Side-chain edits in a nanobody against a DUF1857 family protein

The site on this target, a DUF1857 family protein from Streptomycetaceae, posed a mixed chemical problem. A β-strand offered backbone hydrogen bonds, while the neighbouring helices displayed nonpolar side chains among charged ones. A binder had to cover greasy surface without leaving polar groups stranded. All structures and outcomes here were computed rather than measured, so every statement about binding is a prediction from a modelled interface.

Target sequence: MNDAAENGKPATTRGQLWRVLLHKAESPVGYVPAISECRIIERYSDGFLREARRGDQVLVQRVTPDQSAGRITFRHVDQSDLAVITNQIGEDENGNLTLTLSITLTEAPSSAVLGNNSYLHELDADFAATLDAMTAVLRRNAVSEFDALTN

Starting nanobody (VHH): EVQLQASGGGLVQAGGSLRLSCAASGSISSLIAMAWYRQSPGKERELVAKSVDGGTIYADSVKGRFTISNDAAKNTVDLQMNSLKPEDTAVYYCNAFVLRWSGREFTIEFVWGQGTQVTVSS

In silico complex, binder last:
Amino acid sequence: MNDAAENGKPATTRGQLWRVLLHKAESPVGYVPAISECRIIERYSDGFLREARRGDQVLVQRVTPDQSAGRITFRHVDQSDLAVITNQIGEDENGNLTLTLSITLTEAPSSAVLGNNSYLHELDADFAATLDAMTAVLRRNAVSEFDALTN
Amino acid sequence: EVQLQASGGGLVQAGGSLRLSCAASGSISSLIAMAWYRQSPGKERELVAKSVDGGTIYADSVKGRFTISNDAAKNTVDLQMNSLKPEDTAVYYCNAFVLRWSGREFTIEFVWGQGTQVTVSS
Repeated sequence: MNDAAENGKPATTRGQLWRVLLHKAESPVGYVPAISECRIIERYSDGFLREARRGDQVLVQRVTPDQSAGRITFRHVDQSDLAVITNQIGEDENGNLTLTLSITLTEAPSSAVLGNNSYLHELDADFAATLDAMTAVLRRNAVSEFDALTN
Repeated sequence: EVQLQASGGGLVQAGGSLRLSCAASGSISSLIAMAWYRQSPGKERELVAKSVDGGTIYADSVKGRFTISNDAAKNTVDLQMNSLKPEDTAVYYCNAFVLRWSGREFTIEFVWGQGTQVTVSS
């Protein structure tokens, strides 16, 4: 009755997390609730250009995955928006994996935007929902792998 | 960059107590929220407790048994778990929602760490 699952369920590996991040970057529908459609416009040696529908707007982003750095960078190319979005895998002091989703602006938002409680609450909700979707994918893959081993 | 360090998990008998700790380090200009989530086998991830400006939020299943507290000087958020039940067995994750300023740049970050296992035996 012994199987590999009972020696301690394997923790998410860096490679597993990277594949989910990359899949989310290429196919964000199902991960990011605000995005309803997405397609890859063009591929380059260092990434790709994607077109994503967010509400009534279509966003064109240059996406640059860097697997060795554990980082995916998203830069808007269809607007004069200076925001950079980053998905970054890291490690804490004990070597445990961390994940940071960030938005960096080259200018501080106006006090009206920053003081708008719904803006920060919507970001909080979007990030939390994205994590929920990612962890569900990671768990399904781990359960499927363990079921195959225990049968 | 902001880093999270979660600790305090382990094995405990039903009715017992554990204290989880989550420390945020790095350049933080404003800490908007810190939270504990958990995920049990076969279930979706759920919010357990959240500390935000203006108060705390608890899942109904843990009210009266769990207490979230913070230490602003150390940028830590602890979860005191009392009267533990087998149903509390899960991996517990902390996260933080932070703002950071550096020069002209303004960064909004949502940080997650690996979880810590809590096992409550009957």

Residues are numbered sequentially along each chain, not by an antibody scheme. In the starting model, binder CDR3 and the adjoining framework ran alongside the target strand, hydrogen-bonding to the backbone of Leu97, Leu99, Leu101, Ile103 and Leu105. Binder Arg45 and Lys50 formed salt bridges with target Asp132 and Asp124, respectively. Each variant was made from, and compared with, the best design so far, called the incumbent.

(1) F110M replaced a CDR3 phenylalanine that shared a backbone hydrogen bond with target Leu101 and rested against target Phe127. With this edit, the binder was predicted to bind far worse, and the starting design remained the incumbent. The variant could not be placed reliably on the target. Methionine is nonpolar but flexible, and it probably made a poor substitute for a flat, rigid ring beside another aromatic residue.

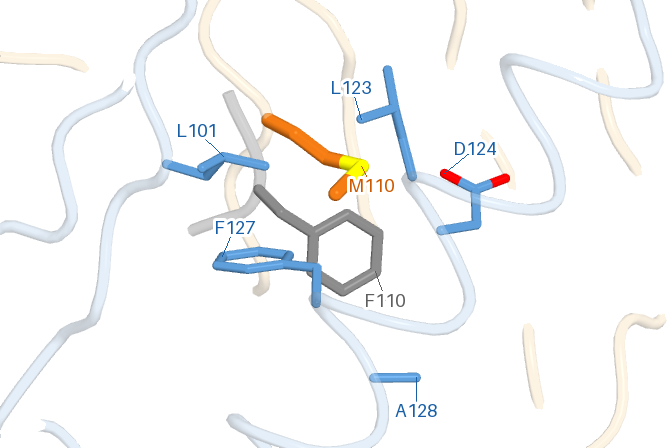
F110M near target Leu101, Phe127 and Ala128, with the old side chain in gray, the new one in orange and target residues in blue. Dashes in these pictures mark polar contacts in a single prediction; the discussion ignores those that don't recur across predictions.

(2) V52I/V111G altered a CDR2 valine with no consistent target contact and a CDR3 valine that touched target Thr100. According to the prediction, the pair made the binder worse at holding the target, and it was dropped. No dependable binding geometry emerged. Glycine removes a side chain and loosens the backbone, which may have disturbed the pairing strand, but the edits were not tested separately.

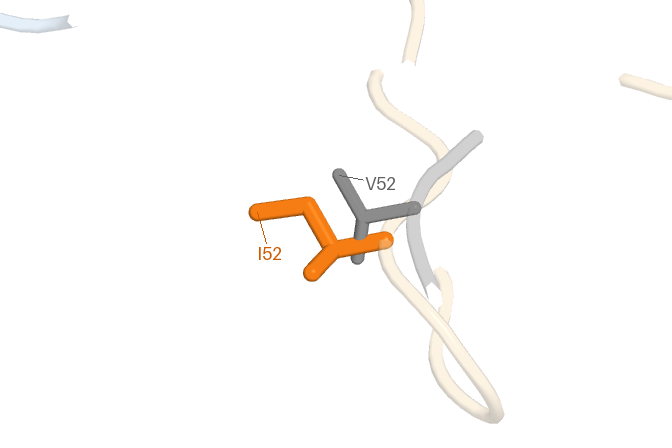
V52I, with the variant laid onto the earlier design's pose and no target residue near enough to draw.

(3) F106D changed a CDR3 residue that bonded to the backbone of target Leu105 and lay against target Ala108, Pro109 and Leu114. The predicted result was an improvement, and the variant became the incumbent. Binder Asp106 kept the backbone bond and the Leu114 contact and added a hydrogen bond to target Ser110. Elsewhere, binder Phe97 reached target Leu123, binder Ile108 reached target Leu114, and binder Phe110 reached target Ala128. A small polar residue may have suited this end of the strand and let the loop settle closer to the helices.

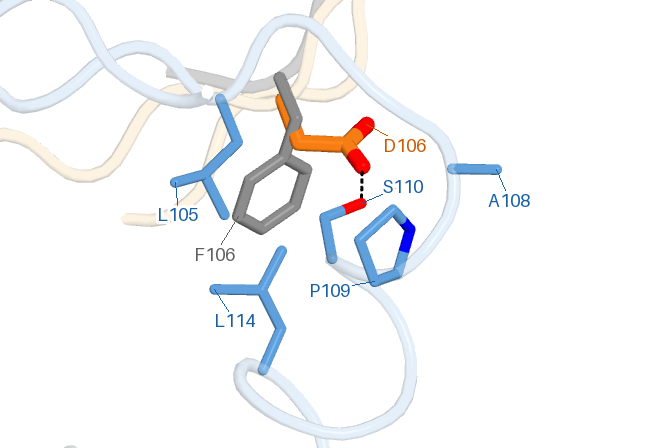
F106D beside target Leu105, Ala108, Pro109, Ser110 and Leu114.

(4) A33S/E105D edited a CDR1 alanine that grazed target Asp124 and a CDR3 glutamate that touched target Thr104. Once both edits were made, the binder was expected to bind better, and both were carried forward. Binder Ser33 hydrogen-bonded to target Asp124, and binder Asp105 touched target Thr104 and Thr106, although binder Gln114 lost a hydrogen bond to target Asn96. A hydroxyl beside a carboxylate was a plausible source of the gain, but neither edit could be credited alone.

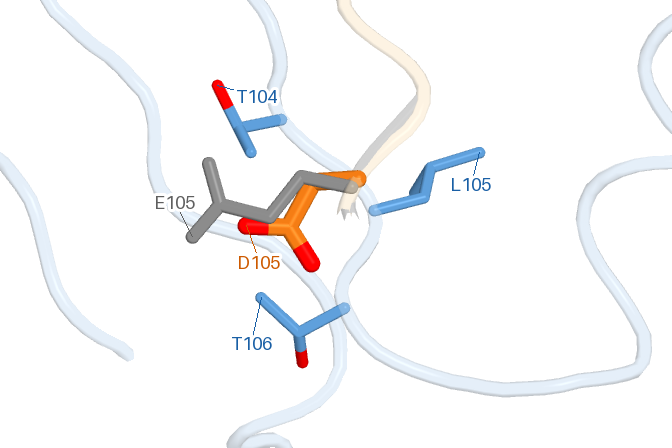
E105D beside target Thr104, Leu105 and Thr106.

(5) V52I/E109A combined the edit at binder Val52, which still had no regular partner, with truncation of a CDR3 glutamate touching target Thr100. The prediction left the binder about as good at holding the target as before, so the incumbent stayed. Binder Ile52 met target His121, while binder Ala109 only brushed target Thr100, Leu101 and Ser102. The glutamate appeared dispensable, unless the edits offset each other. Tolerance of V52I here also pointed toward V111G as the liability in variant 2.

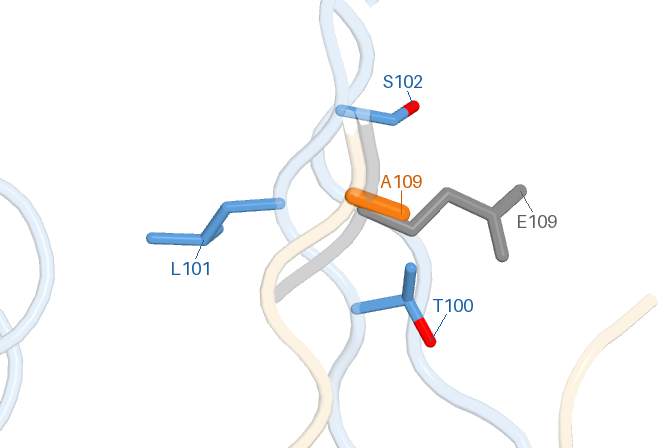
E109A beside target Thr100, Leu101 and Ser102.

(6) S30R lengthened a CDR1 residue that had made no lasting contact with the target. In the model this was an improvement, and the variant became the incumbent. Binder Arg30 formed a hydrogen bond with target Asn117. Arginine carries hydrogen-bond donors at the end of a long chain, and it probably bridged a gap that serine could not span.

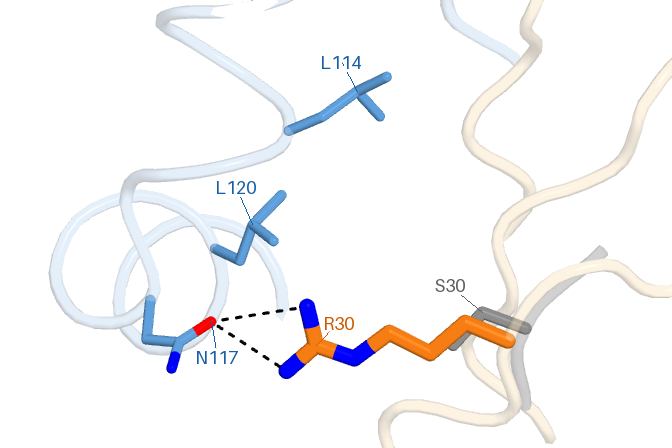
S30R near target Leu114, Asn117 and Leu120.

(7) F110V shrank binder Phe110, which now touched target Phe127, Ala128 and Leu131 while keeping its backbone bond to target Leu101. With valine there, predicted binding was far worse, and the edit was discarded. The model found no convincing arrangement for the complex. Valine suits β-strands but was probably too short to cover this helical patch. Together with the methionine result, this suggested that nonpolar character alone was insufficient.

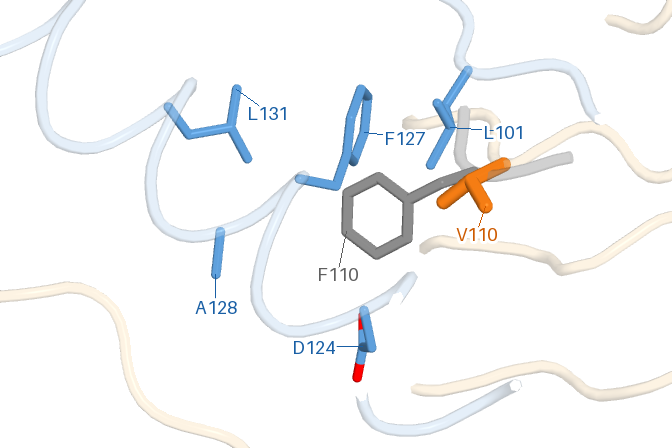
F110V near target Leu101, Phe127, Ala128 and Leu131.

(8) I108P replaced a CDR3 isoleucine that bonded to the backbone of target Ile103 and touched target Leu123. According to the prediction, it made the binder far worse at holding the target, and the incumbent was retained. The variant's position on the target was uncertain. Proline lacks an amide hydrogen and restricts the backbone, so it likely interrupted the strand pairing.

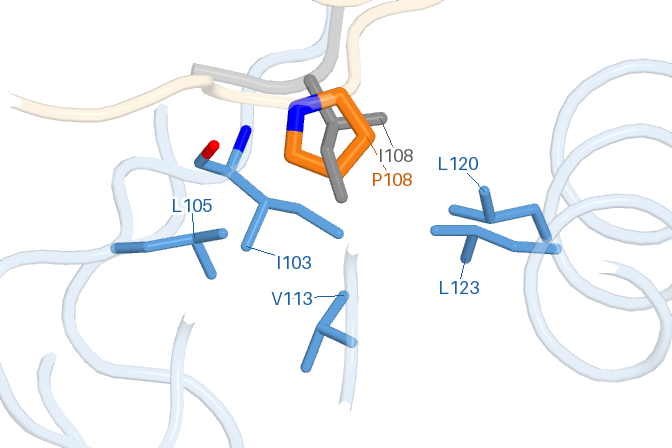
I108P, laid onto the earlier design's pose, near target Ile103, Leu105, Leu120 and Leu123.

(9) I108W put a large aromatic residue in place of the same isoleucine, the partner of target Ile103 and Leu123. The computed outcome was a setback, and the edit was not kept. Binder Trp108 preserved the backbone bond and touched target Leu105, Leu114 and Leu120 instead of Leu123, while binder Phe97 lost its contact with target Leu120. The indole may have crowded its neighbour, so that new nonpolar contacts came at the expense of a better fit.

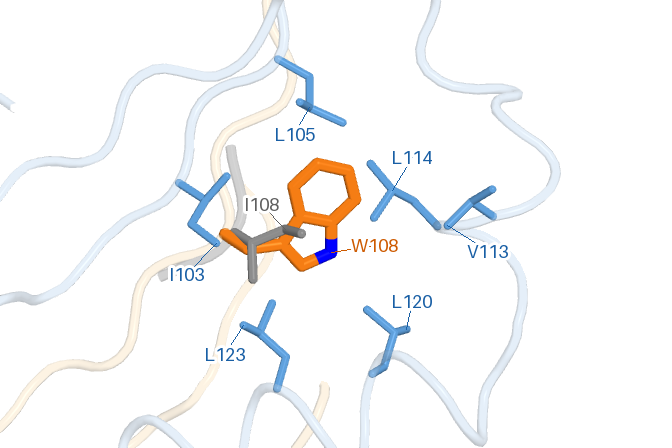
I108W among target Ile103, Leu105, Leu114, Leu120 and Leu123.

(10) L99S/E109N changed a CDR3 leucine lying against target Leu114 and the glutamate lying against target Thr100 and Ser102. With both edits, the binder was predicted to bind far worse, and neither was carried forward. No trustworthy model of the complex resulted. Because position 109 had accepted alanine, exchanging a leucine-to-leucine contact for a small polar group was the likelier cause, although L99S was not isolated.

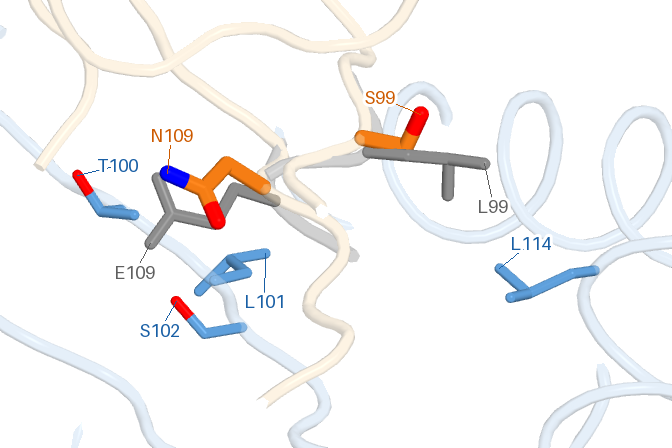
L99S/E109N, laid onto the earlier design's pose, near target Thr100, Leu101, Ser102 and Leu114.

(11) D106Y/F110I edited binder Asp106, which met target Leu105 and Leu114, and binder Phe110, which met target Leu101, Phe127, Ala128 and Leu131. The model rated this binder worse at holding the target, and the incumbent stood. Both backbone bonds survived. Binder Tyr106 touched target Ala108, Pro109 and Leu114, as the original phenylalanine had, while binder Ile110 kept target Phe127 but lost Ala128 and Leu131. New hydrogen bonds from binder Arg30 to the target Leu114 backbone and from binder Glu109 to target Ser102 did not compensate, nor did a contact between binder Tyr93 and target Asn2. Either restored bulk at position 106 or reduced helix coverage at position 110 could have been responsible.

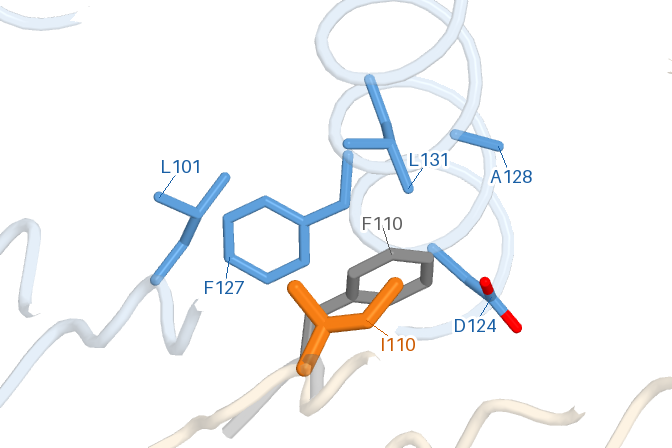
F110I near target Leu101, Phe127, Ala128 and Leu131.

(12) F97W enlarged a CDR3 ring that sat against target Leu120, Leu123, Asp124 and Phe127. The predicted outcome was a large setback, and the edit was dropped. The variant had no well-defined placement on the target. Phenylalanine probably filled the available space already, leaving little room for the wider indole.

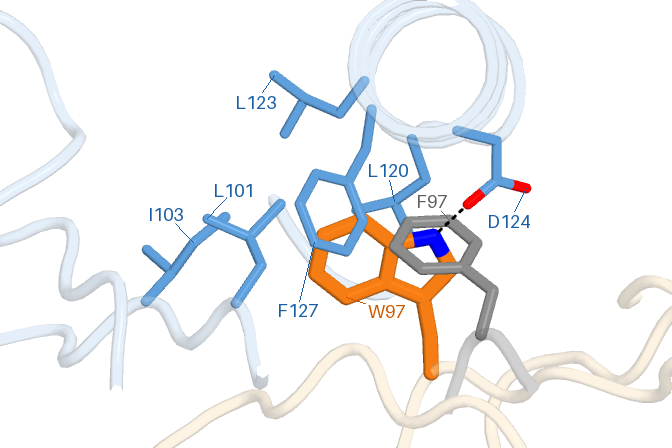
F97W among target Leu120, Leu123, Asp124 and Phe127.

(13) I108V removed one carbon from the binder residue that paired with target Ile103 and touched target Leu123. With this edit, the binder was expected to bind about equally well, so the incumbent was unchanged. Binder Val108 kept the backbone bond and touched target Ile103 and Leu114, and binder Asp106 gained a contact with target Ser111. Unlike proline or tryptophan, valine retained the compact, β-branched character that seemed to suit this position.

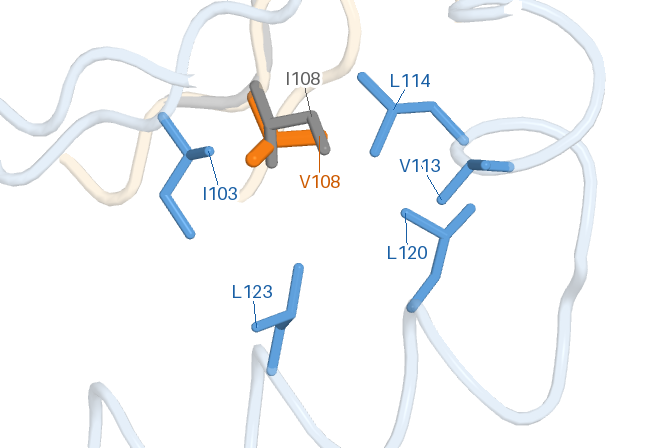
I108V near target Ile103, Leu114, Leu120 and Leu123.

(14) F97W/I108V combined the previous two edits, at binder residues that both touched target Leu123, with Phe97 also meeting target Leu120, Asp124 and Phe127. According to the prediction, the pair made the binder far worse at holding the target, and it was discarded. Again, no reliable complex was obtained. Since I108V alone was neutral and F97W alone was damaging, the tryptophan was the likely cause, and trimming its neighbour did not rescue it.

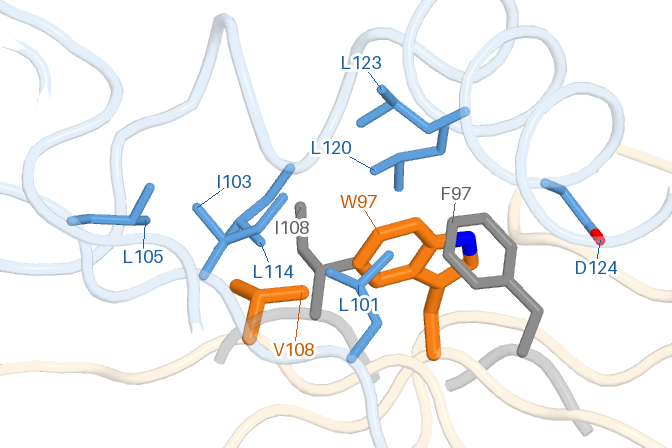
F97W/I108V among target Ile103, Leu114, Leu120, Leu123 and Asp124.

(15) F97P removed the ring that lay against target Leu120, Leu123, Asp124 and Phe127. In the model this was a large setback, and the incumbent remained. The binder could not be positioned with any certainty. Proline probably both uncovered the helix and distorted the base of CDR3. With the tryptophan results, this suggested a narrow requirement for shape at position 97.

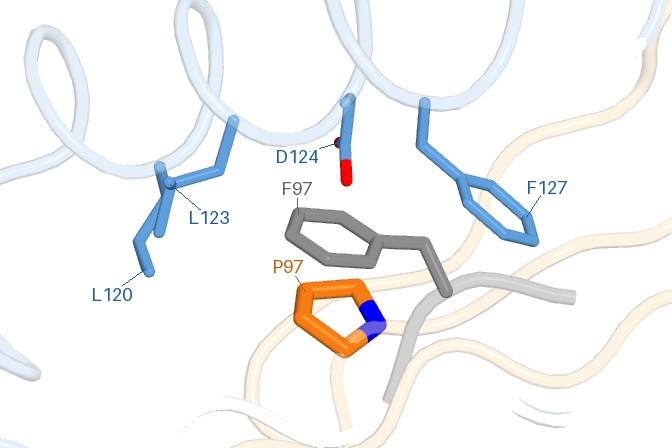
F97P near target Leu120, Leu123, Asp124 and Phe127.

(16) E109S shortened the binder glutamate that touched target Thr100 and Ser102. With serine there, the binder was predicted to bind about as well as before, and the edit was not adopted. Binder Ser109 hydrogen-bonded to target Ser102, and binder Trp101 gained a contact with target Leu114. A hydrogen bond on this polar face of the strand may simply have replaced one with water, yielding little net gain.

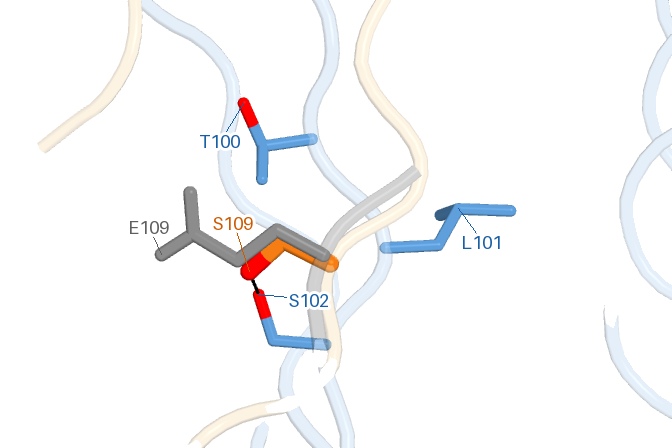
E109S beside target Thr100, Leu101 and Ser102.

(17) E109Y placed an aromatic residue at the same binder position, opposite target Thr100 and Ser102. The prediction made the binder no better or worse at holding the target, and the incumbent was kept. Binder Tyr109 touched the same target residues. Binder Val91, Tyr93 and Asp106 gained contacts with target Ala4, Asn2 and Ser110, respectively, while binder Arg45 lost one with target Leu131. Tolerance of both small and large residues suggested that this side chain pointed away from the tightly fitted part of the interface.

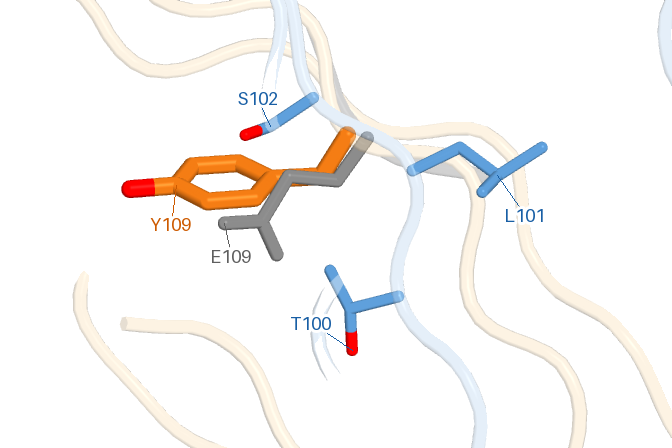
E109Y beside target Thr100, Leu101 and Ser102.

The best design overall was variant 6, which carried S30R/A33S/E105D/F106D. It was predicted to bind far better than the starting nanobody, although confidence in its modelled interface was only moderate.

Final sequence: EVQLQASGGGLVQAGGSLRLSCAASGSISRLISMAWYRQSPGKERELVAKSVDGGTIYADSVKGRFTISNDAAKNTVDLQMNSLKPEDTAVYYCNAFVLRWSGRDDTIEFVWGQGTQVTVSS

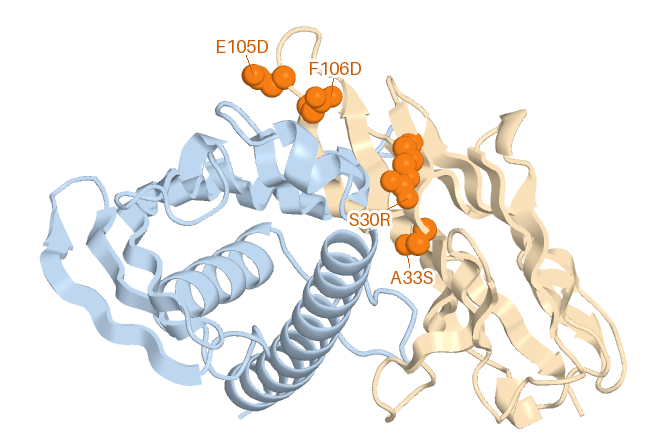
The whole final complex, with the target in pale blue, the binder in pale orange and the side chains that differ from the start as orange spheres.

For this target, the predictions favored an unbroken binder strand paired with target Leu99, Leu101, Ile103 and Leu105, together with closely fitted nonpolar side chains facing the helices. Phenylalanine was preferred at binder position 97, against target Leu120, Leu123 and Phe127, and at position 110, against target Phe127, Ala128 and Leu131. Binder position 108 suited isoleucine or valine. Leu99 and Val111 of the binder appeared worth keeping, though each was changed only alongside another edit, whereas position 109 accepted varied side chains.

Around this core, the predictions favored polar residues: aspartate at binder position 106, arginine at 30 reaching target Asn117 and, as a pair, serine at 33 beside target Asp124 and aspartate at 105. The final model also held salt bridges from binder Glu44, Arg45 and Lys50 to target Arg139, Asp132 and Asp124, respectively, which no edit tested. The changes to avoid, on these predictions, were proline or tryptophan at binder positions 97 and 108, and aliphatic replacements for the ring at position 110.